The binder covers a short run of beta strand and its flanking loops, where exposed backbone and hydrophobic side chains lie between positively charged residues. This surface belongs to a Por secretion system C-terminal sorting domain-containing protein from Epilithonimonas, and the sequence used may be a single domain of it.

Target sequence: MVTLAADNSGKNGILIYKDNENFIVKSENNLDEVSVYDTVGRLIYISKNAKKEVLINKNNLPEGMYIIKAISRNTTITKKVLK

The binder is a nanobody, numbered sequentially along its chain, which starts as: EVQLVESGGGLVQPGGSLRLSCAASGRTSSIFMMAWFRQAPGQEREFVAGIIWDNGLTLYADSVRGRFTNSRDNSKNTLYLQMNSLRAEDTAVYYCAADSDSSGLYLRQPSSYDYWGQGTLVTVSS

Computed backbone of the complex, before any changes:
């Protein structure tokens, strides 16, 4: 199952959504950084210098709310996602 | 390709301090992240502190925040852990770990790190 949601910034083709296994970040341009924080602000996942898609396996994460930050060129977006 | 050697462990009284060092050698230009983990007898390895090598961003486990300081020296390739206000529950073997792959890292999980040192024992006892 694929869930697609609009980002909160409306910028330049960065989409953050999820399917049954992963949080998914897609971008028209290479992603300079994708990071995941828990609700108390601890950095728990990072990928730098990625291509146009990053898959973050949810099986490595407990149930709960997460904040995903994605950076591509000069655009930064953040989105809250639920596992 | 990356070798890590810890030093600085020892016996210390509660409230005392120790400074751990981790010297990296080999293909050190490829290091993306270095971290300290610890393992007490009968426990799994747990994250203590980490540093993203290119920008110096430091991360800490909640249990050590305010007491431990991660740093690196000006000559590169050496990670330090300054441990202050030590408690009996800090007793563990401390491991240095490194990862060179920036394509996805679960920073607080041991399974994300490719390179490990031999460990250095820290004992905090009165």
């Amino acid at each position: 199952m694929v869930t697609l949601a609009a980002d909160n910034s409306g910028k330049n083709g960065i989409l953050i959504y999820k399917d049954n296994e992963n949080f998914i970040v897609k971008s028209e341009n290479n992603l300079d950084e994708v990071s995941v924080y828990d609700t108390v602000g601890r950095l728990i996942y990072i990928s730098k210098n990625a291509k146009k898609e990053v898959l973050i396996n949810k099986n490595n994460l407990p149930e709960g709310m997460y904040i995903i930050k994605a950076i591509s060129r000069n655009t930064t977006i953040t989105k809250k996602v639920l596992k | 390709e990356v070798q890590l050697v810890e030093s600085g462990g020892g016996l210390v009284q509660p409230g005392g301090s120790l400074r751990l060092s981790c010297a990296a050698s080999g293909r050190t230009s490829s290091i993306f992240m270095m971290a300290w983990f610890r393992q007490a007898p009968g426990q799994e390895r747990e994250f203590v502190a980490g540093i993203i090598w290119d920008n110096g961003l430091t991360l800490y486990a909640d249990s050590v925040r305010g007491r431990f300081t991660n740093s690196r020296d000006n000559s590169k390739n050496t990670l330090y852990l300054q441990m202050n206000s030590l408690r009996a529950e800090d007793t563990a073997v401390y491991y240095c770990a490194a990862d060179s792959d920036s394509s996805g890292l679960y920073l607080r999980q041991p399974s994300s790190y490719d390179y490990w040192g031999q460990g250095t024992l820290v004992t905090v006892s009165s």

Nothing here is measured in a lab; every structure and every effect comes from a computed prediction.

In the starting model, the binder's CDR3 runs along the target strand, with Leu105 and Leu107 pairing backbone to backbone with target Ile46 and Ile44. Binder Phe32 in CDR1 rests on target Ile46 and Lys48, and Leu59 in CDR2 on target Leu43. Binder Asp54 and Asp62 form salt bridges to target Lys48 and Arg42, respectively. Each mutant is compared with the parent sequence, meaning the best design up to that point, and all substitutions are in the binder.

Y106F is predicted to bind better and becomes the parent sequence. In CDR3, Tyr106 lies against target Tyr45, Ile56, Asn60 and Leu61 and hydrogen bonds to the backbone of Asn57. Phenylalanine keeps only the hydrophobic partners, Tyr45, Ile56 and Leu61, and binder Gln109 also loses its bond to the Asn60 backbone. Since the gain comes despite lost hydrogen bonds, this patch probably suits a plain ring better than one carrying a hydroxyl.

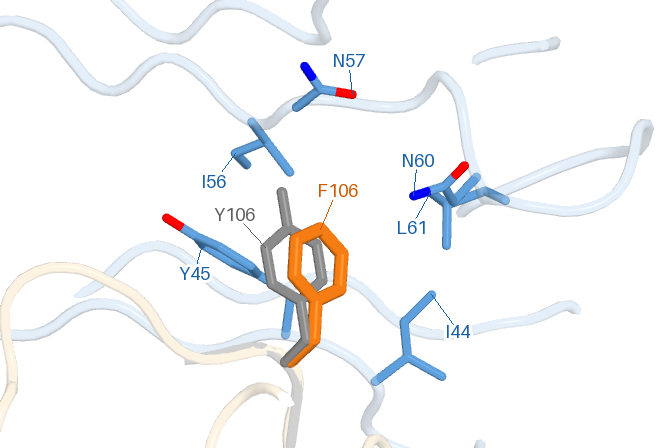
Y106F near target Tyr45, Ile56, Asn57 and Leu61, with the old side chain in gray, the new one in orange and the target's residues in blue. The close-ups each come from a single predicted structure, whose polar contacts are dashed; the text follows the consensus of the predictions, so the two can differ.

With S103G + F106I + R108L, computed binding falls sharply, and the model cannot place the binder reliably. In the parent sequence, Ser103 bonds through its backbone to target Ser47, Phe106 fills the hydrophobic patch, and Arg108 lies against target Arg42 while bonding to the Leu43 backbone. All three CDR3 sites change together, so the loss cannot be assigned to one.

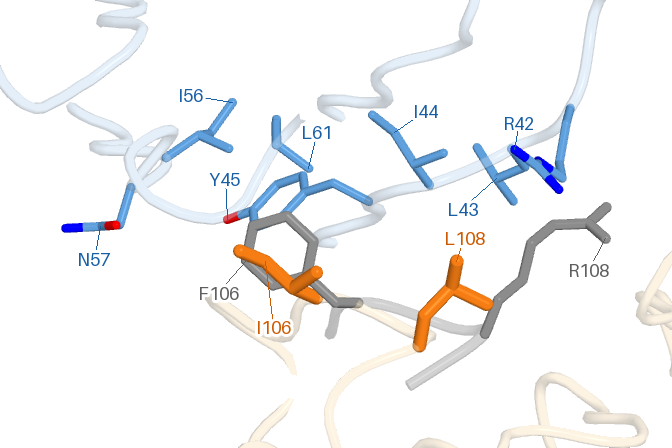
F106I and R108L beside target Arg42, Leu43, Tyr45, Ile56 and Leu61.

The modelled interaction gets stronger with D99V + S102A + S103D, and all three CDR3 substitutions are carried forward. Asp103 trades the serine's bond to target Ser47 for packing and a hydrogen bond with Asn49 and a salt bridge to Lys51, a natural match for an acid. Ala102 keeps the backbone pairing with target Lys48 and adds packing against it. Position 99 has no lasting target contact either way, and binder Leu107 slips off target Tyr45. The share of each substitution is unknown.

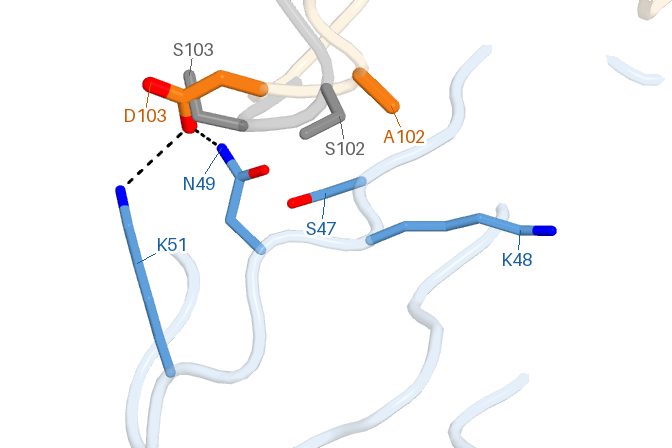
S103D and S102A with target Ser47, Lys48, Asn49 and Lys51.

F32M is predicted to be harmless but brings no gain, so it is not kept. The CDR1 ring leans on target Ile46 and Lys48, whereas methionine finds no steady partner. Binder Ala102 leaves Lys48, while the backbones of Ala102 and Asp103 pick up hydrogen bonds to target Asn49, and that of Asp103 to Ser47 as well. The ring seems dispensable, perhaps because CDR3 can resettle.

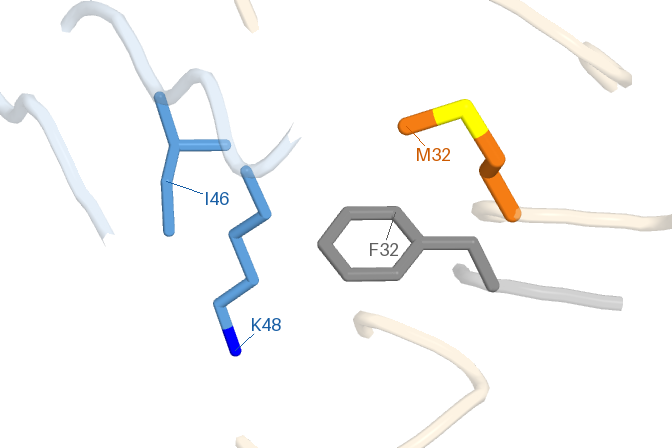
F32M next to target Ile46 and Lys48.

D54S + L105Y + Y113F is predicted to bind much worse. Tyr105 keeps the leucine's backbone pairing with target Ile46. Positions 54 in CDR2 and 113 in CDR3 have no steady hold on the target in either this mutant or the parent sequence. The only visible loss is binder Ala102 packing on target Lys48, so the contacts do not explain a drop this large.

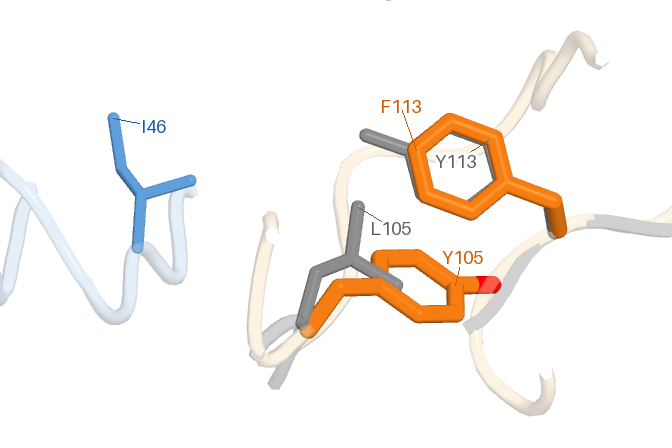
L105Y and Y113F, drawn with target Ile46.

D103G leaves computed binding about level, and the parent sequence keeps its aspartate. Glycine gives up the contacts with target Asn49 and Lys51 and only grazes Ser47 and Lys48, while binder Leu107 gains packing on target Ile44. The salt bridge therefore appears optional, as exposed ion pairs often are, and it may not be the source of the earlier gain.

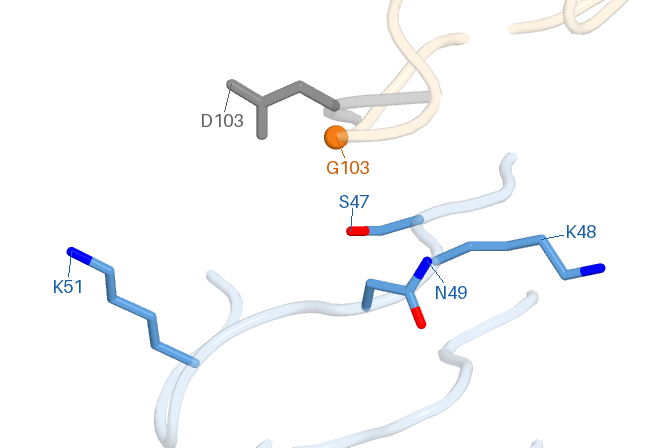
D103G among target Ser47, Lys48, Asn49 and Lys51.

For S100R + L105Y + Y113F, the modelled interaction is far weaker. Tyr105 again pairs with the target Ile46 backbone, positions 100 and 113 make no stable target contact before or after, and binder Asp103 merely stops packing on target Asn49. The contacts again offer little explanation. L105Y and Y113F have now appeared together in two large losses, which cannot tell them apart.

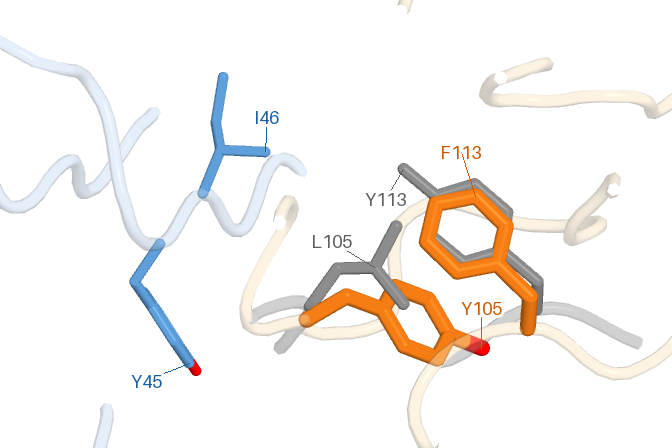
L105Y and Y113F, shown with target Tyr45 and Ile46.

F32Y + F106I + R108D is predicted to be very harmful, leaving no trustworthy binding position. It alters the ring on target Ile46 and Lys48, the ring in the hydrophobic patch and the arginine that bonds to the Leu43 backbone. Both mutants with Ile106 fare badly, and a short branched chain may cover the patch poorly, but both also replace Arg108.

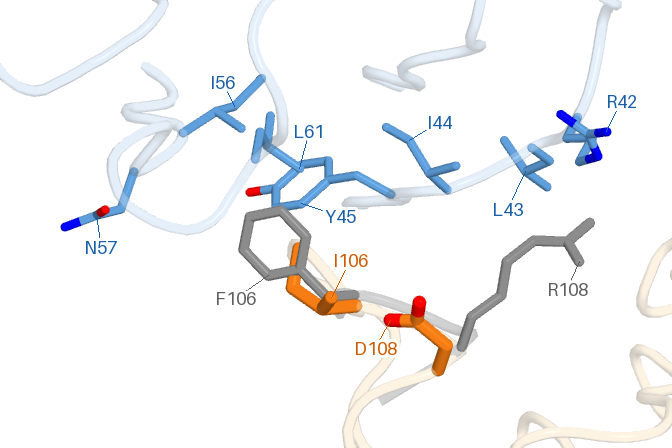
F106I and R108D laid onto the parent sequence's pose, near target Arg42, Leu43, Tyr45, Ile56 and Leu61.

Computed binding goes down with G104A. Binder Gly104 only brushes target Tyr45, Ile46 and Ser47. Alanine packs on Tyr45 and forms a backbone hydrogen bond to Ser47, while its neighbour Asp103 loses the salt bridge to target Lys51. That loss alone is an unlikely cause, given D103G. More plausibly, the loop needs glycine's small size or backbone freedom to sit close to the strand.

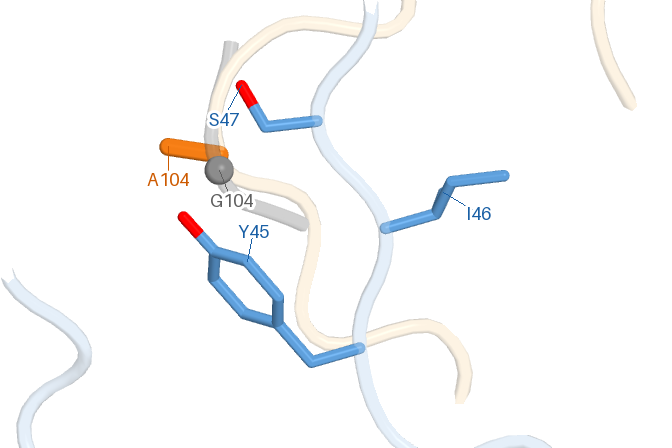
G104A against target Tyr45, Ile46 and Ser47.

F32Q + G104F + L105K is predicted to bind far worse, with no dependable model of the complex. It removes the CDR1 ring, puts a bulky group where glycine skims the target strand, and adds a positive charge at the residue paired with target Ile46. Crowding at position 104 would fit the alanine result, though this mutant does not isolate it.

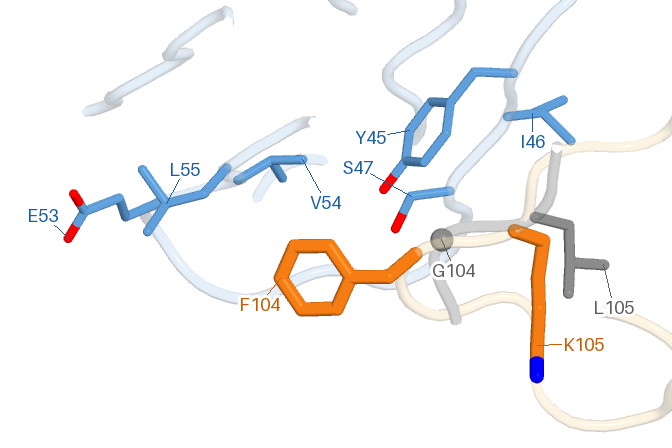
G104F and L105K with target Tyr45, Ile46, Ser47 and Val54.

L107D alone weakens the modelled interaction drastically, and the binder no longer has a well-defined placement. Leu107 in CDR3 packs on target Leu43 and Ile46 while its backbone pairs with Ile44. Aspartate would put a charge among those hydrophobic side chains and is also a poor strand former, so it probably undermines both the packing and the pairing.

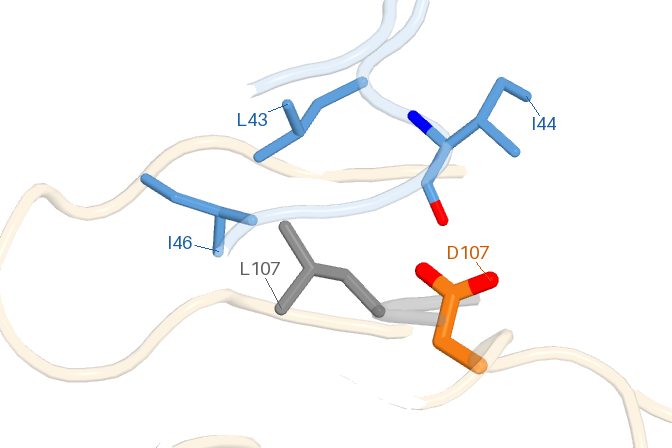
L107D beside target Leu43, Ile44 and Ile46.

R108D on its own is predicted to be harmful. An acid might seem the better partner for target Arg42, yet Asp108 makes no steady contact, losing the arginine's packing on Arg42 and its hydrogen bond to the Leu43 backbone. Binder Phe106 also comes off target Leu61, and binder Arg65 ends up near the like-charged Arg42. Arginine's reach and hydrogen bonding apparently outweigh its charge here. The drop is smaller than for F32Y + F106I + R108D, so the other substitutions there likely add damage.

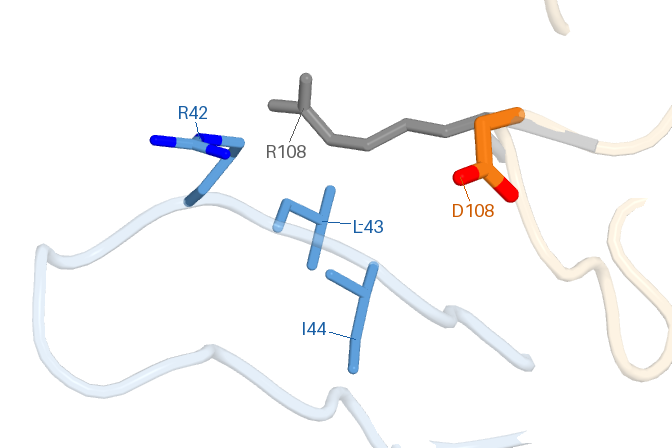
R108D near target Arg42, Leu43 and Ile44.

Computed binding goes up with F32Q + S100R + L105Y, which becomes the parent sequence. Tyr105 keeps the backbone pairing and now also packs on target Ile46, a residue that position 32 leaves on becoming glutamine. Arg100 has no steady target contact. Binder Leu107 extends its packing to target Ile44 and Tyr45, Asp103 gains a backbone bond to Ser47, and Ala102 lets go of Lys48.

Tyrosine may be taking over space vacated by Phe32, though no substitution is isolated. The earlier losses with Tyr105 both retain Phe32 and carry Y113F, so either a clash between rings or the change at 113 could account for them.

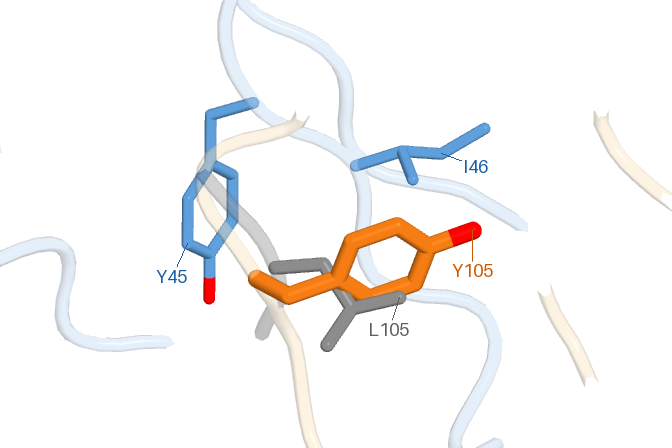
L105Y alongside target Tyr45 and Ile46.

In this new parent sequence, G104A is predicted to bind much worse. The added methyl presses on target Tyr45 and Ser47. Binder Asp103 loses its bonds to target Ser47 and Lys51 and pairs with the Lys48 backbone instead, while packing on target Ile44 passes from Leu107 to Phe106. The same substitution is now unfavorable in two backgrounds, which suggests that even a methyl shifts the loop from its preferred fit.

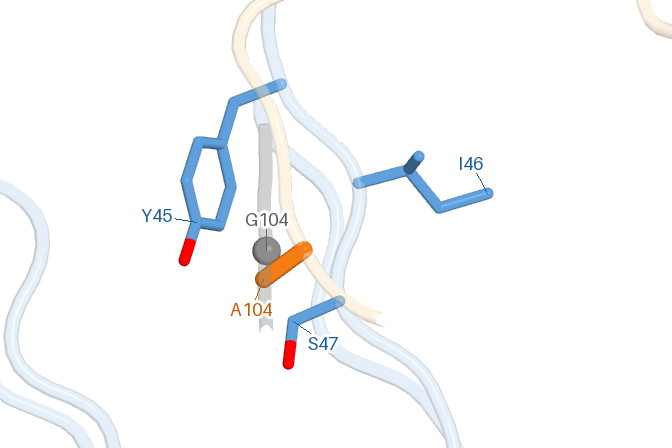
G104A with target Tyr45, Ile46 and Ser47.

D103Y + Y105W + L107G sends computed binding steeply down, and no reliable complex emerges. Larger rings replace the acid facing target Asn49 and Lys51 and the tyrosine on Ile46, while glycine removes the side chain spanning target Leu43 through Ile46. Losing Leu107 is a likely cause in view of L107D, but the rings may contribute.

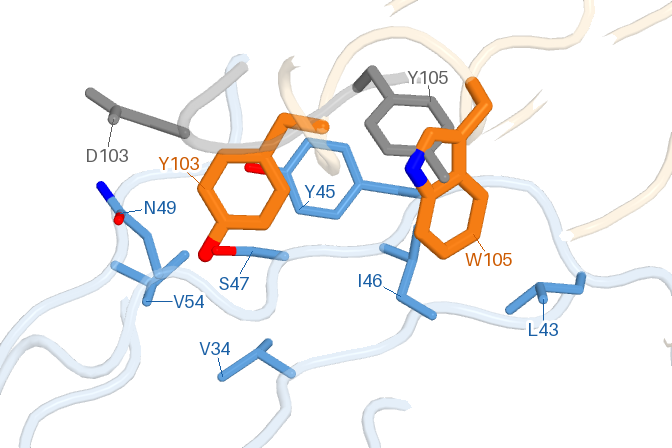
D103Y and Y105W laid onto the parent sequence's pose, with target Tyr45, Ile46, Ser47 and Asn49.

F106W makes no real difference to predicted binding and is not adopted. Tryptophan keeps the phenylalanine's contacts with target Tyr45, Ile56 and Leu61 and also reaches Ile44. The patch seems to have room for a larger aromatic group without rewarding it.

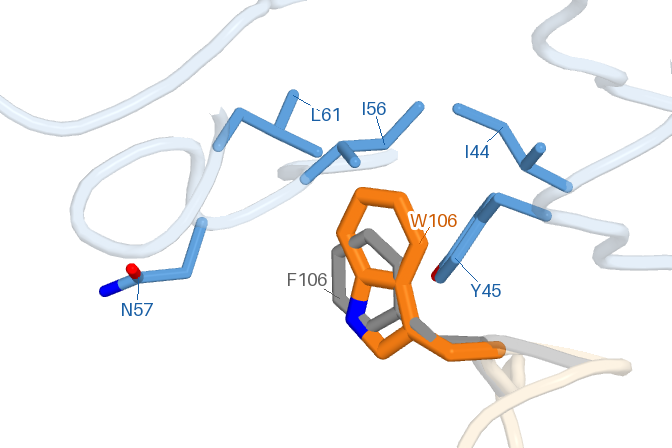
F106W among target Ile44, Tyr45, Ile56 and Leu61.

The modelled interaction is essentially unchanged by L59I, so leucine stays. Both side chains at this CDR2 position rest on target Leu43, suggesting a hydrophobic contact that tolerates a change in branching.

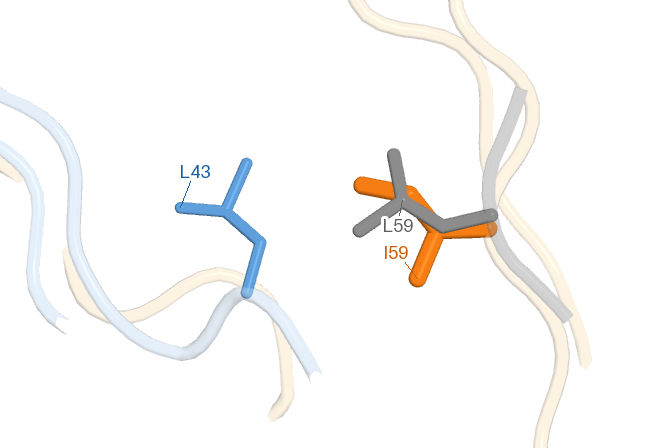
L59I next to target Leu43.

D103S + Y105L + F106G is predicted to be severely harmful, and the binder's position becomes uncertain. Positions 103 and 105 return to their starting residues, giving up the acid facing target Lys51 and the ring on Ile46, while glycine leaves nothing to cover Tyr45, Ile56 and Leu61. Since Ser103 and Leu105 both occur in earlier bound models, the emptied patch is the likeliest cause, although it is not tested alone.

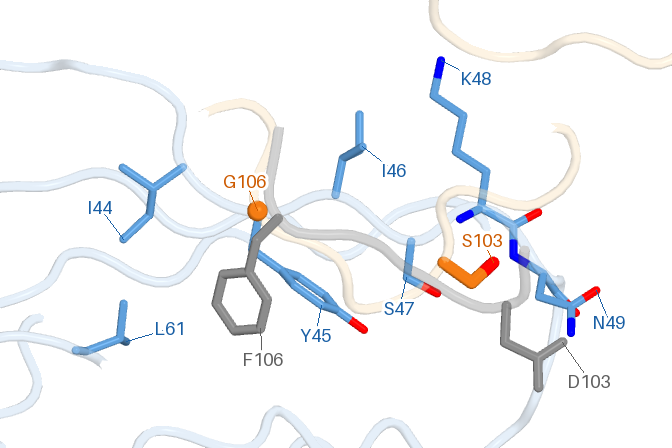
D103S and F106G laid onto the parent sequence's pose, near target Tyr45, Ser47, Asn49 and Leu61.

The best design overall carries F32Q + D99V + S100R + S102A + S103D + L105Y + Y106F. It is predicted to bind far better than the starting nanobody, with a confidently modelled interface.

Final sequence: EVQLVESGGGLVQPGGSLRLSCAASGRTSSIQMMAWFRQAPGQEREFVAGIIWDNGLTLYADSVRGRFTNSRDNSKNTLYLQMNSLRAEDTAVYYCAAVRDADGYFLRQPSSYDYWGQGTLVTVSS

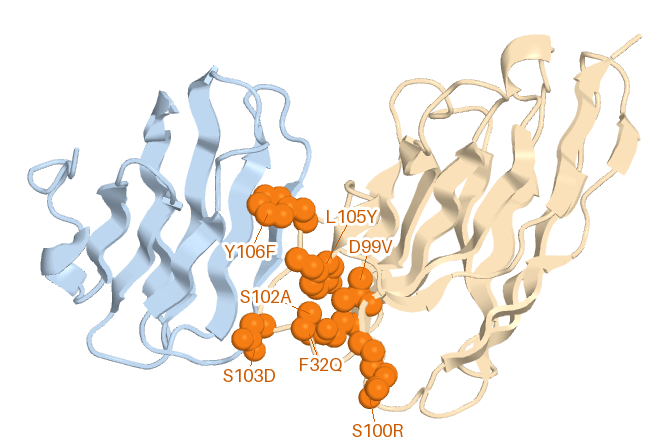
The whole final complex, with the target in pale blue, the binder in pale orange and the side chains that differ from the start as orange spheres.

On this target, the predictions favor a CDR3 that pairs its backbone with Ile44 and Ile46 and covers the hydrophobic side chains around them. Binder position 107 suits a nonpolar residue such as leucine, lying across target Leu43 through Ile46. Position 106 suits phenylalanine, or about equally tryptophan, against target Tyr45, Ile56 and Leu61. Position 104 is best left as glycine, and arginine at 108, reaching the target Leu43 backbone, is preferred to an acid. Tyrosine at 105 can cover target Ile46, but is favored only in combination with Gln32 and Arg100, with Tyr113 intact.

The edges appear more forgiving: binder position 103 takes aspartate or glycine, 59 takes leucine or isoleucine, and 32 can do without its ring. Binder Asp54 and Asp62 meet target Lys48 and Arg42 in the final model, though neither is tested alone. The predictions argue against a side chain at 104 and an acid at 107 or 108 and, on the weaker evidence of combined substitutions, against glycine at 107, a non-aromatic residue at 106 and the loss of Tyr113.